# Side-chain replacements in a minibinder against signal peptidase I

A methionine sits on a strand of signal peptidase I from Actinomycetota, just before a loop rich in arginine and proline. This stretch was the target site for an 87-residue minibinder. All structures and binding outcomes described here were computed, not measured.

Target sequence: MNRLVRVAGDSMAPTYRSSDLLLTRPVGRAGVRARRGDVVVFRHGELRMIKRVVGLPGDLVELEAGRLFVNGEPVDGHPRVPGAYTQTWRVPGTSYFMAGDNPAVSDDSRVWDEPFVPVESVETVVTRRLMGPRRPRGFKPRRRAAAAGRVA

Starting binder: MSEEARLLVEFFKKALEEGNATYYALVGDKILAIYFEKLENGDKVITLELYDRKTKKFIWEKSKTMEELEEEILEEFAEIRLKVIDQ

The predicted pose of the binder on its target:
Amino acid sequence: MNRLVRVAGDSMAPTYRSSDLLLTRPVGRAGVRARRGDVVVFRHGELRMIKRVVGLPGDLVELEAGRLFVNGEPVDGHPRVPGAYTQTWRVPGTSYFMAGDNPAVSDDSRVWDEPFVPVESVETVVTRRLMGPRRPRGFKPRRRAAAAGRVA
Amino acid sequence: MSEEARLLVEFFKKALEEGNATYYALVGDKILAIYFEKLENGDKVITLELYDRKTKKFIWEKSKTMEELEEEILEEFAEIRLKVIDQ
Repeated sequence: MNRLVRVAGDSMAPTYRSSDLLLTRPVGRAGVRARRGDVVVFRHGELRMIKRVVGLPGDLVELEAGRLFVNGEPVDGHPRVPGAYTQTWRVPGTSYFMAGDNPAVSDDSRVWDEPFVPVESVETVVTRRLMGPRRPRGFKPRRRAAAAGRVA
Repeated sequence: MSEEARLLVEFFKKALEEGNATYYALVGDKILAIYFEKLENGDKVITLELYDRKTKKFIWEKSKTMEELEEEILEEFAEIRLKVIDQ
């Protein structure tokens, strides 16, 4: 039961941009689970959201000087800055910690009063981007492109 | 029929109703450009262009109504492997 998902908003930019069409696969069946680093679609209140799984059950997640660390390791490869203020979360045994790739706009576990997303709320994992409004490298157009991907 | 094909048909119908958009997909070493156009007389047309990045030439161009394209998608797009377009 694969699903197509149309991205709305820029929380996962530049990885996925608004109007991108993504292919996703279900999780939670036959032992299929989201892994650290997967991009997932999950329920959050009345909304479906798309974010990256940064923390797995049991992980220690830290936010220090705008950068995420998981179990002491930097998510983006940058070393720590000694003395910086650090916010810390221990991910419960039944939840994930979610973060969008665009921290400037992403509404996610870093800013939520209740930061953890229950594992049963995750519906699908993104497997690939099928198409989008951004012209690929090496394309030499002979037609004028219309306004990009304004499908709601 | 393929579930992916049906989902693509639903996406194309929605894009065509909004009109005047362009999308791109990678098909192997080729690029499929997909133009959703709303003509002045109200007709809605989907134009597909297949472009070969290696030869730098267009291979074909087709314009279809949604009805024509839906039948083709259900029969043929299951074999066109749309690839993730890397940013």

Each variant was built from the best design so far and compared with it. Replacements always refer to the binder.

## p.Glu49Met

The p.Glu49Met variant came out far behind in the prediction. On the binder's third strand, Glu49 had formed a salt bridge with target Arg142. Methionine has no charge to offer an arginine, which probably explains why the model could no longer place the binder reliably.

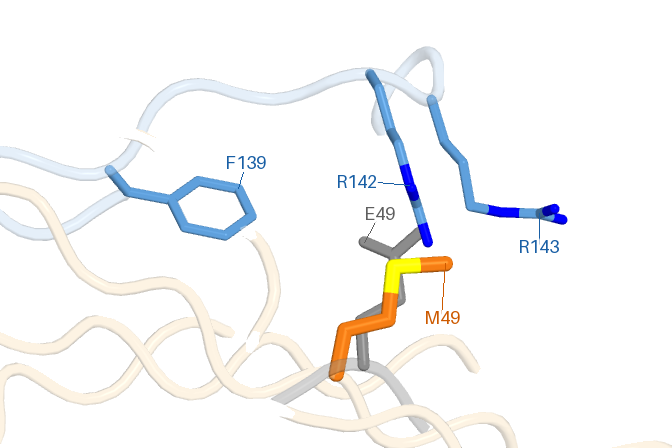
Binder p.Glu49Met on the earlier pose, with the old side chain gray, the new one orange, and target Phe139, Arg142 and Arg143 blue. Dashes in these pictures mark polar contacts in a single prediction; the text counts only contacts that most of the models share.

## p.Phe12Ile

With p.Phe12Ile, the binder was predicted to bind more weakly. Phe12, in the first helix, had rested against target Met131. The new pose was uncertain, but the shorter, branched isoleucine may have fitted the methionine less well.

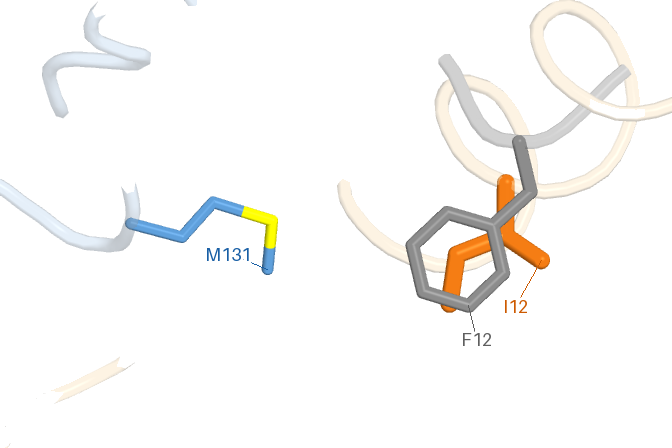
Binder p.Phe12Ile beside target Met131.

## p.Leu8Lys and p.Phe58Tyr

Together, p.Leu8Lys and p.Phe58Tyr made binding much less likely, by the model. Leu8 in the first helix had grazed target Leu4, Leu21 and Met131, while Phe58 on the fourth strand had lain against target Phe139 and Arg142. No dependable pose emerged. A charge beside that nonpolar patch was a plausible cause, though neither replacement was tested alone.

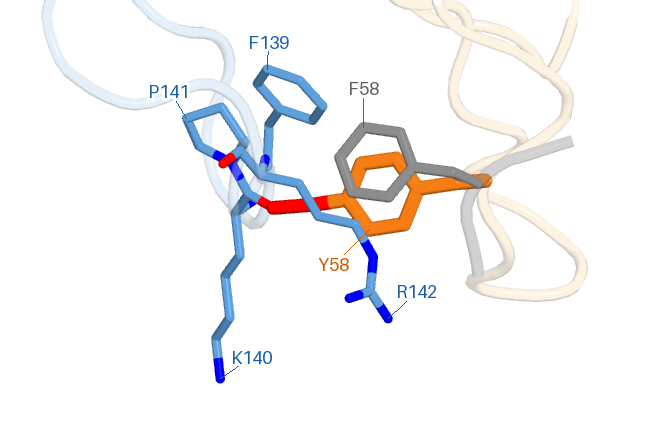
Binder p.Phe58Tyr near target Phe139, Lys140, Pro141 and Arg142.

## p.Phe12Tyr and p.Asp86Glu

The pairing of p.Phe12Tyr with p.Asp86Glu scored far below the starting design. Phe12 had contacted target Met131, whereas Asp86, in the second helix, had no consistent partner. A hydroxyl may have been unwelcome in nonpolar surroundings, but the binder's placement was unresolved and the two effects could not be separated.

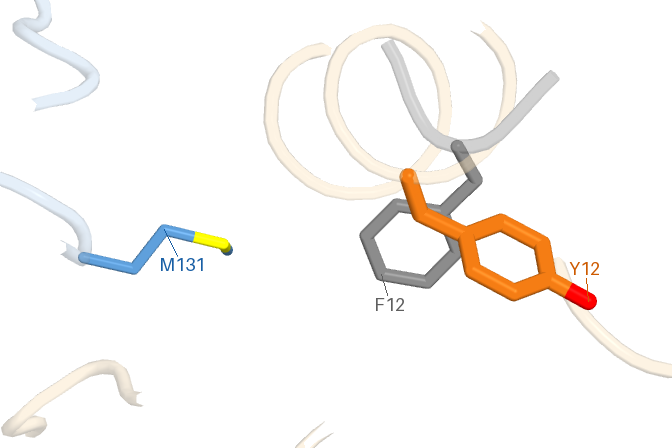
Binder p.Phe12Tyr on the earlier pose, beside target Met131.

## p.Tyr24Ala and p.Ile31Val

A variant carrying p.Tyr24Ala and p.Ile31Val was predicted to bind much more weakly. Tyr24, on the first strand, had made a backbone hydrogen bond to target Gly132 and lain along the loop from Pro133 to Pro136, also reaching Phe139. Ile31, on the second strand, had met target Pro136 and Phe139. Shrinking both probably removed support for the loop, and no convincing pose remained.

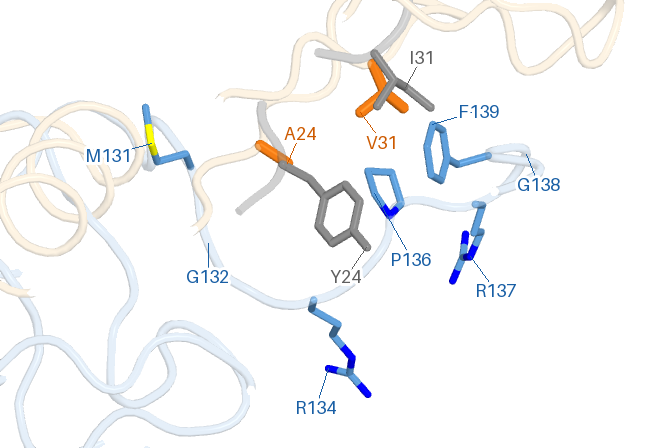
Binder p.Tyr24Ala and p.Ile31Val on the earlier pose, near target Gly132, Arg134, Pro136 and Phe139.

## p.Glu18Asn

The p.Glu18Asn variant came out about level in the prediction. Glu18, in the first helix, had no lasting target contact, and asparagine only brushed target Val151 and Ala152. Binder Tyr23 lost its hydrogen bond to target Arg6 without an evident net cost. The starting design was kept.

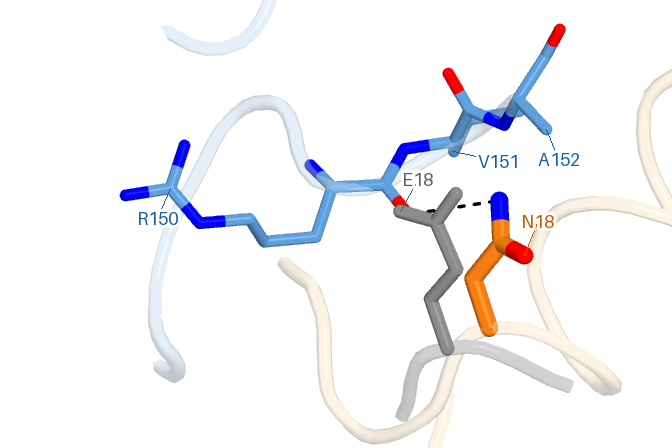
Binder p.Glu18Asn near target Arg150, Val151 and Ala152.

## p.Gln87Ile

Predicted binding was essentially unchanged by p.Gln87Ile, which was not retained. Neither side chain at the binder's C-terminus held on to the target, so the added hydrophobic surface apparently had nothing to cover.

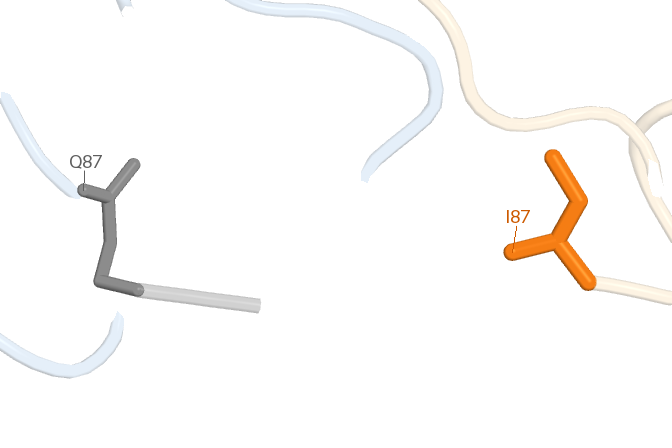
Binder p.Gln87Ile, with the old binder laid onto the new pose and no target residue close enough to draw.

## p.Ile31Lys

By the model, p.Ile31Lys left the binder far less likely to bind, and its position on the target became uncertain. Isoleucine had supplied a nonpolar surface for target Pro136 and Phe139. Lysine probably suited those rings poorly, while also bringing positive charge to an already basic loop.

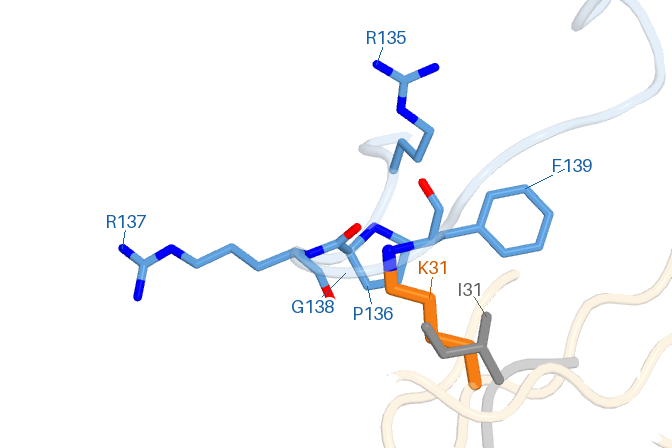
Binder p.Ile31Lys on the earlier pose, near target Arg135, Pro136, Arg137 and Phe139.

## p.Tyr23Phe, p.Tyr35Trp and p.Phe58Ile

The combination of p.Tyr23Phe, p.Tyr35Trp and p.Phe58Ile scored below the best design so far. On the first strand, Tyr23 had hydrogen-bonded to target Arg6 and covered Met131 through Pro133. Tyr35, on the second, had met target Arg143, and Phe58 had met target Phe139 and Arg142. With three aromatic positions altered and no trustworthy pose, the cause remained open.

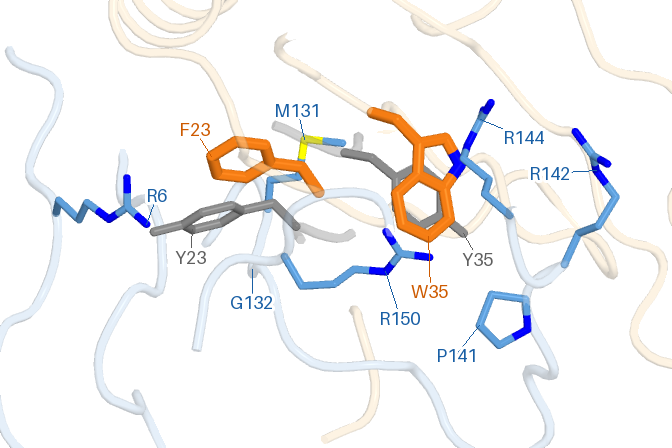
Binder p.Tyr23Phe and p.Tyr35Trp, with target residues including Arg6, Met131, Gly132 and Arg142.

## p.Ile34Lys

The prediction put p.Ile34Lys far behind. Ile34, on the second strand, had been another of the nonpolar residues around target Met131. The model found no settled arrangement with lysine, perhaps because enclosing a charge beside methionine is costly.

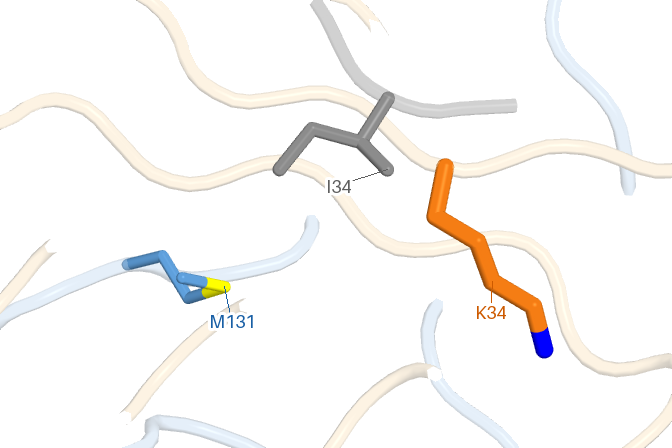
Binder p.Ile34Lys on the earlier pose, beside target Met131.

## p.Gln87Asn

The p.Gln87Asn variant scored about the same as the starting design and was set aside. Like glutamine and isoleucine, asparagine found no regular target partner, suggesting that this terminal side chain mattered little.

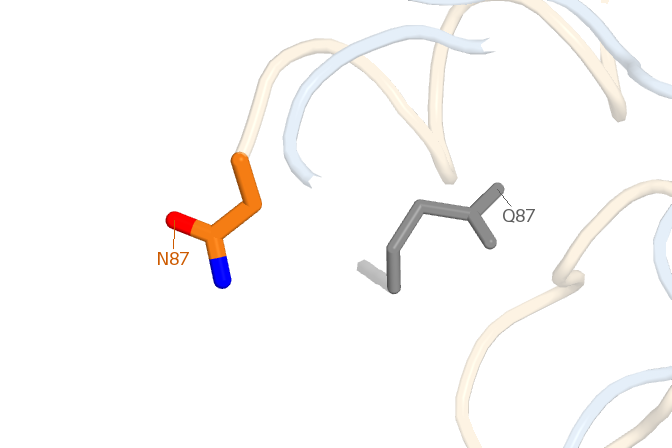
Binder p.Gln87Asn, with the old binder laid onto the new pose and no target residue within drawing range.

## p.Glu49Asp

With p.Glu49Asp, the binder was about as likely to bind as before, by the model. The shorter acid preserved the salt bridge to target Arg142, although binder Glu4 lost its hydrogen bond to target Asn2. Set beside the methionine result, this suggested that charge mattered more than length here. Glu49 stayed.

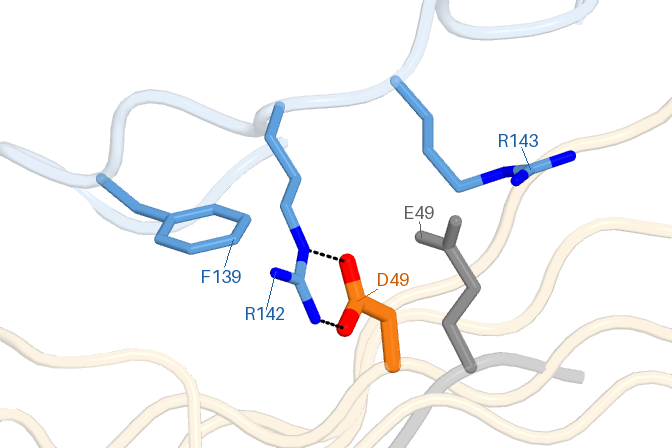
Binder p.Glu49Asp near target Phe139, Arg142 and Arg143.

## p.Glu4Ile and p.Ala15Glu

Two replacements in the first helix, p.Glu4Ile and p.Ala15Glu, together came out ahead in the prediction. Position 4 exchanged a hydrogen bond to target Asn2 for nonpolar contact with Leu23. Where Ala15 had had no steady partner, glutamate formed salt bridges with target Arg6 and Arg150. Binder Phe11 lost contact with target Met131. Either new pairing could have driven the gain, and both replacements were carried forward.

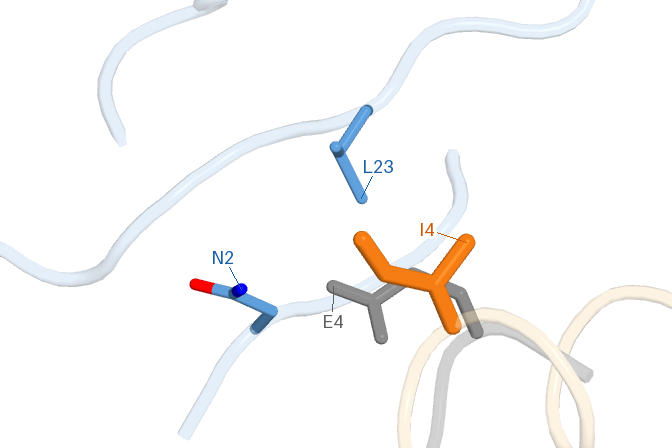
Binder p.Glu4Ile near target Asn2 and Leu23.

## p.Ile4Lys, p.Asn20Pro and p.Thr47Ser

Adding p.Ile4Lys, p.Asn20Pro and p.Thr47Ser gave a variant that scored far below the new best design. Ile4 had contacted target Leu23, Asn20 on the first strand had skimmed target Ala146 and Arg150, and Thr47 on the third had leaned on target Arg143. The binder could not be positioned with confidence. Lysine may have spoiled the leucine contact, or proline may have distorted the strand. All three were dropped.

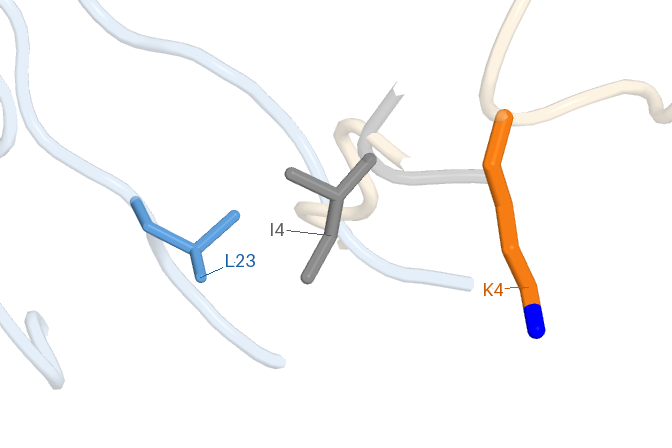
Binder p.Ile4Lys on the earlier pose, beside target Leu23.

## p.Tyr23Phe, p.Phe58Tyr and p.Glu67Pro

The variant with p.Tyr23Phe, p.Phe58Tyr and p.Glu67Pro was predicted to bind more tightly, and all three were kept. Phe23 gave up the hydrogen bond to target Arg6, stayed on Met131 and Gly132, and also reached Pro133 and Gly149. Tyr58 left target Phe139 and Pro141, remained against Arg142, and hydrogen-bonded to the Lys140 backbone. Position 67, in a loop, had no stable target contact before or after.

Elsewhere, binder Phe11 gained target Arg6 and Met131, while binder Phe12 lost Met131. A hydrogen bond from binder Arg53 to the target Arg137 backbone appeared, and one from binder Tyr51 to the Gly138 backbone disappeared. No single replacement could be credited. Both aromatic replacements had appeared in losing variants, showing that a combination's result need not hold for each member.

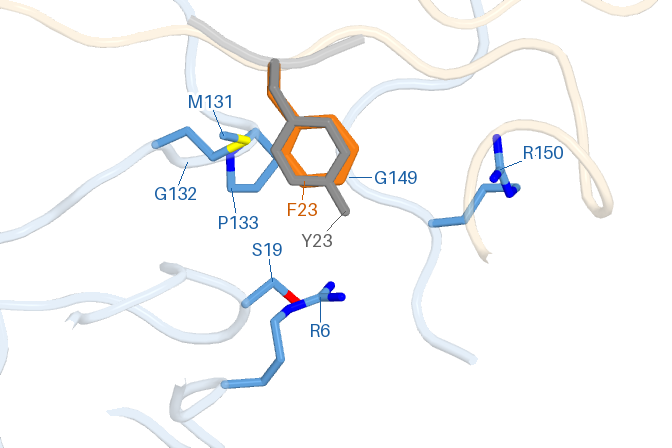
Binder p.Tyr23Phe near target Arg6, Met131, Gly132, Pro133 and Gly149.

## p.Arg81Tyr

On its own, p.Arg81Tyr scored above the best design so far and was adopted. In the second helix, arginine had hydrogen-bonded to the target Leu130 backbone and lain against Leu130 and Met131. Tyrosine kept the hydrogen bond and the Met131 contact, while binder Glu15, Glu18 and Gly19 lost their contacts with target Arg150. The contacts alone did not explain the gain, though removing positive charge near this basic surface may have helped.

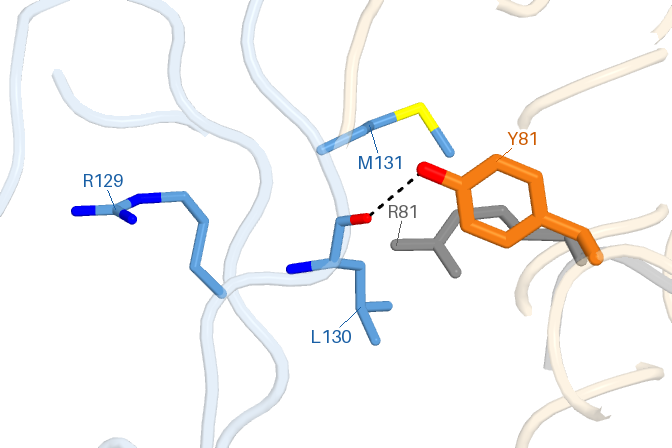
Binder p.Arg81Tyr near target Arg129, Leu130 and Met131.

## The final design

The overall best carried p.Glu4Ile, p.Ala15Glu, p.Tyr23Phe, p.Phe58Tyr, p.Glu67Pro and p.Arg81Tyr. It came out far ahead of the starting design in the prediction, with a confidently modelled interface.

Final binder: MSEIARLLVEFFKKELEEGNATFYALVGDKILAIYFEKLENGDKVITLELYDRKTKKYIWEKSKTMPELEEEILEEFAEIYLKVIDQ

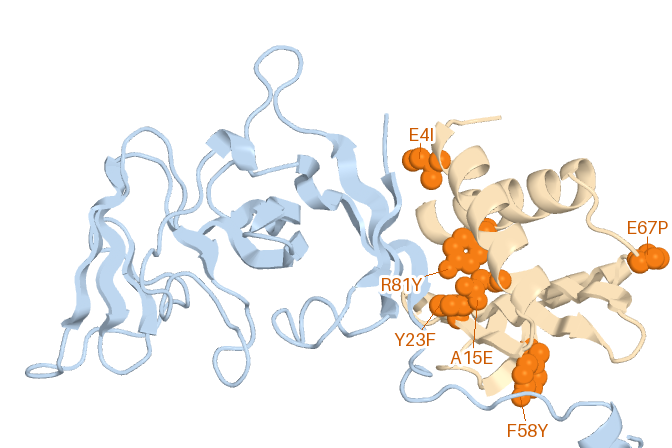
The final complex, with the target pale blue, the binder pale orange, and side chains that differ from the start as orange spheres.

## What this target wants from a binder

The predictions favored nonpolar and aromatic cover for target Met131, provided in the final binder by Phe11, Phe23 and Tyr81. Binder Phe12 and Ile34 also seemed worth preserving, although neither remained a direct contact. Binder Ile4 and Leu7 extended the nonpolar surface to target Leu23 and Leu4.

Along the target loop, the favored design paired the Tyr24 backbone with target Gly132 and set Tyr24, Leu26, Ile31 and Tyr51 against target Pro136 or Phe139. Binder Arg53, Tyr58 and Tyr81 hydrogen-bonded to the target backbone. Acids met the target's arginines: Glu15 at Arg6, Glu49 and Glu61 at Arg142, and Asp86 at Arg128. Aspartate served about equally well at binder position 49.

The predictions argued against removing that acid, placing lysine at binder position 31 or 34, or shrinking Tyr24 and Ile31 together. Lysine at binder position 4 or 8 was also suspect, although it was tested only in combination.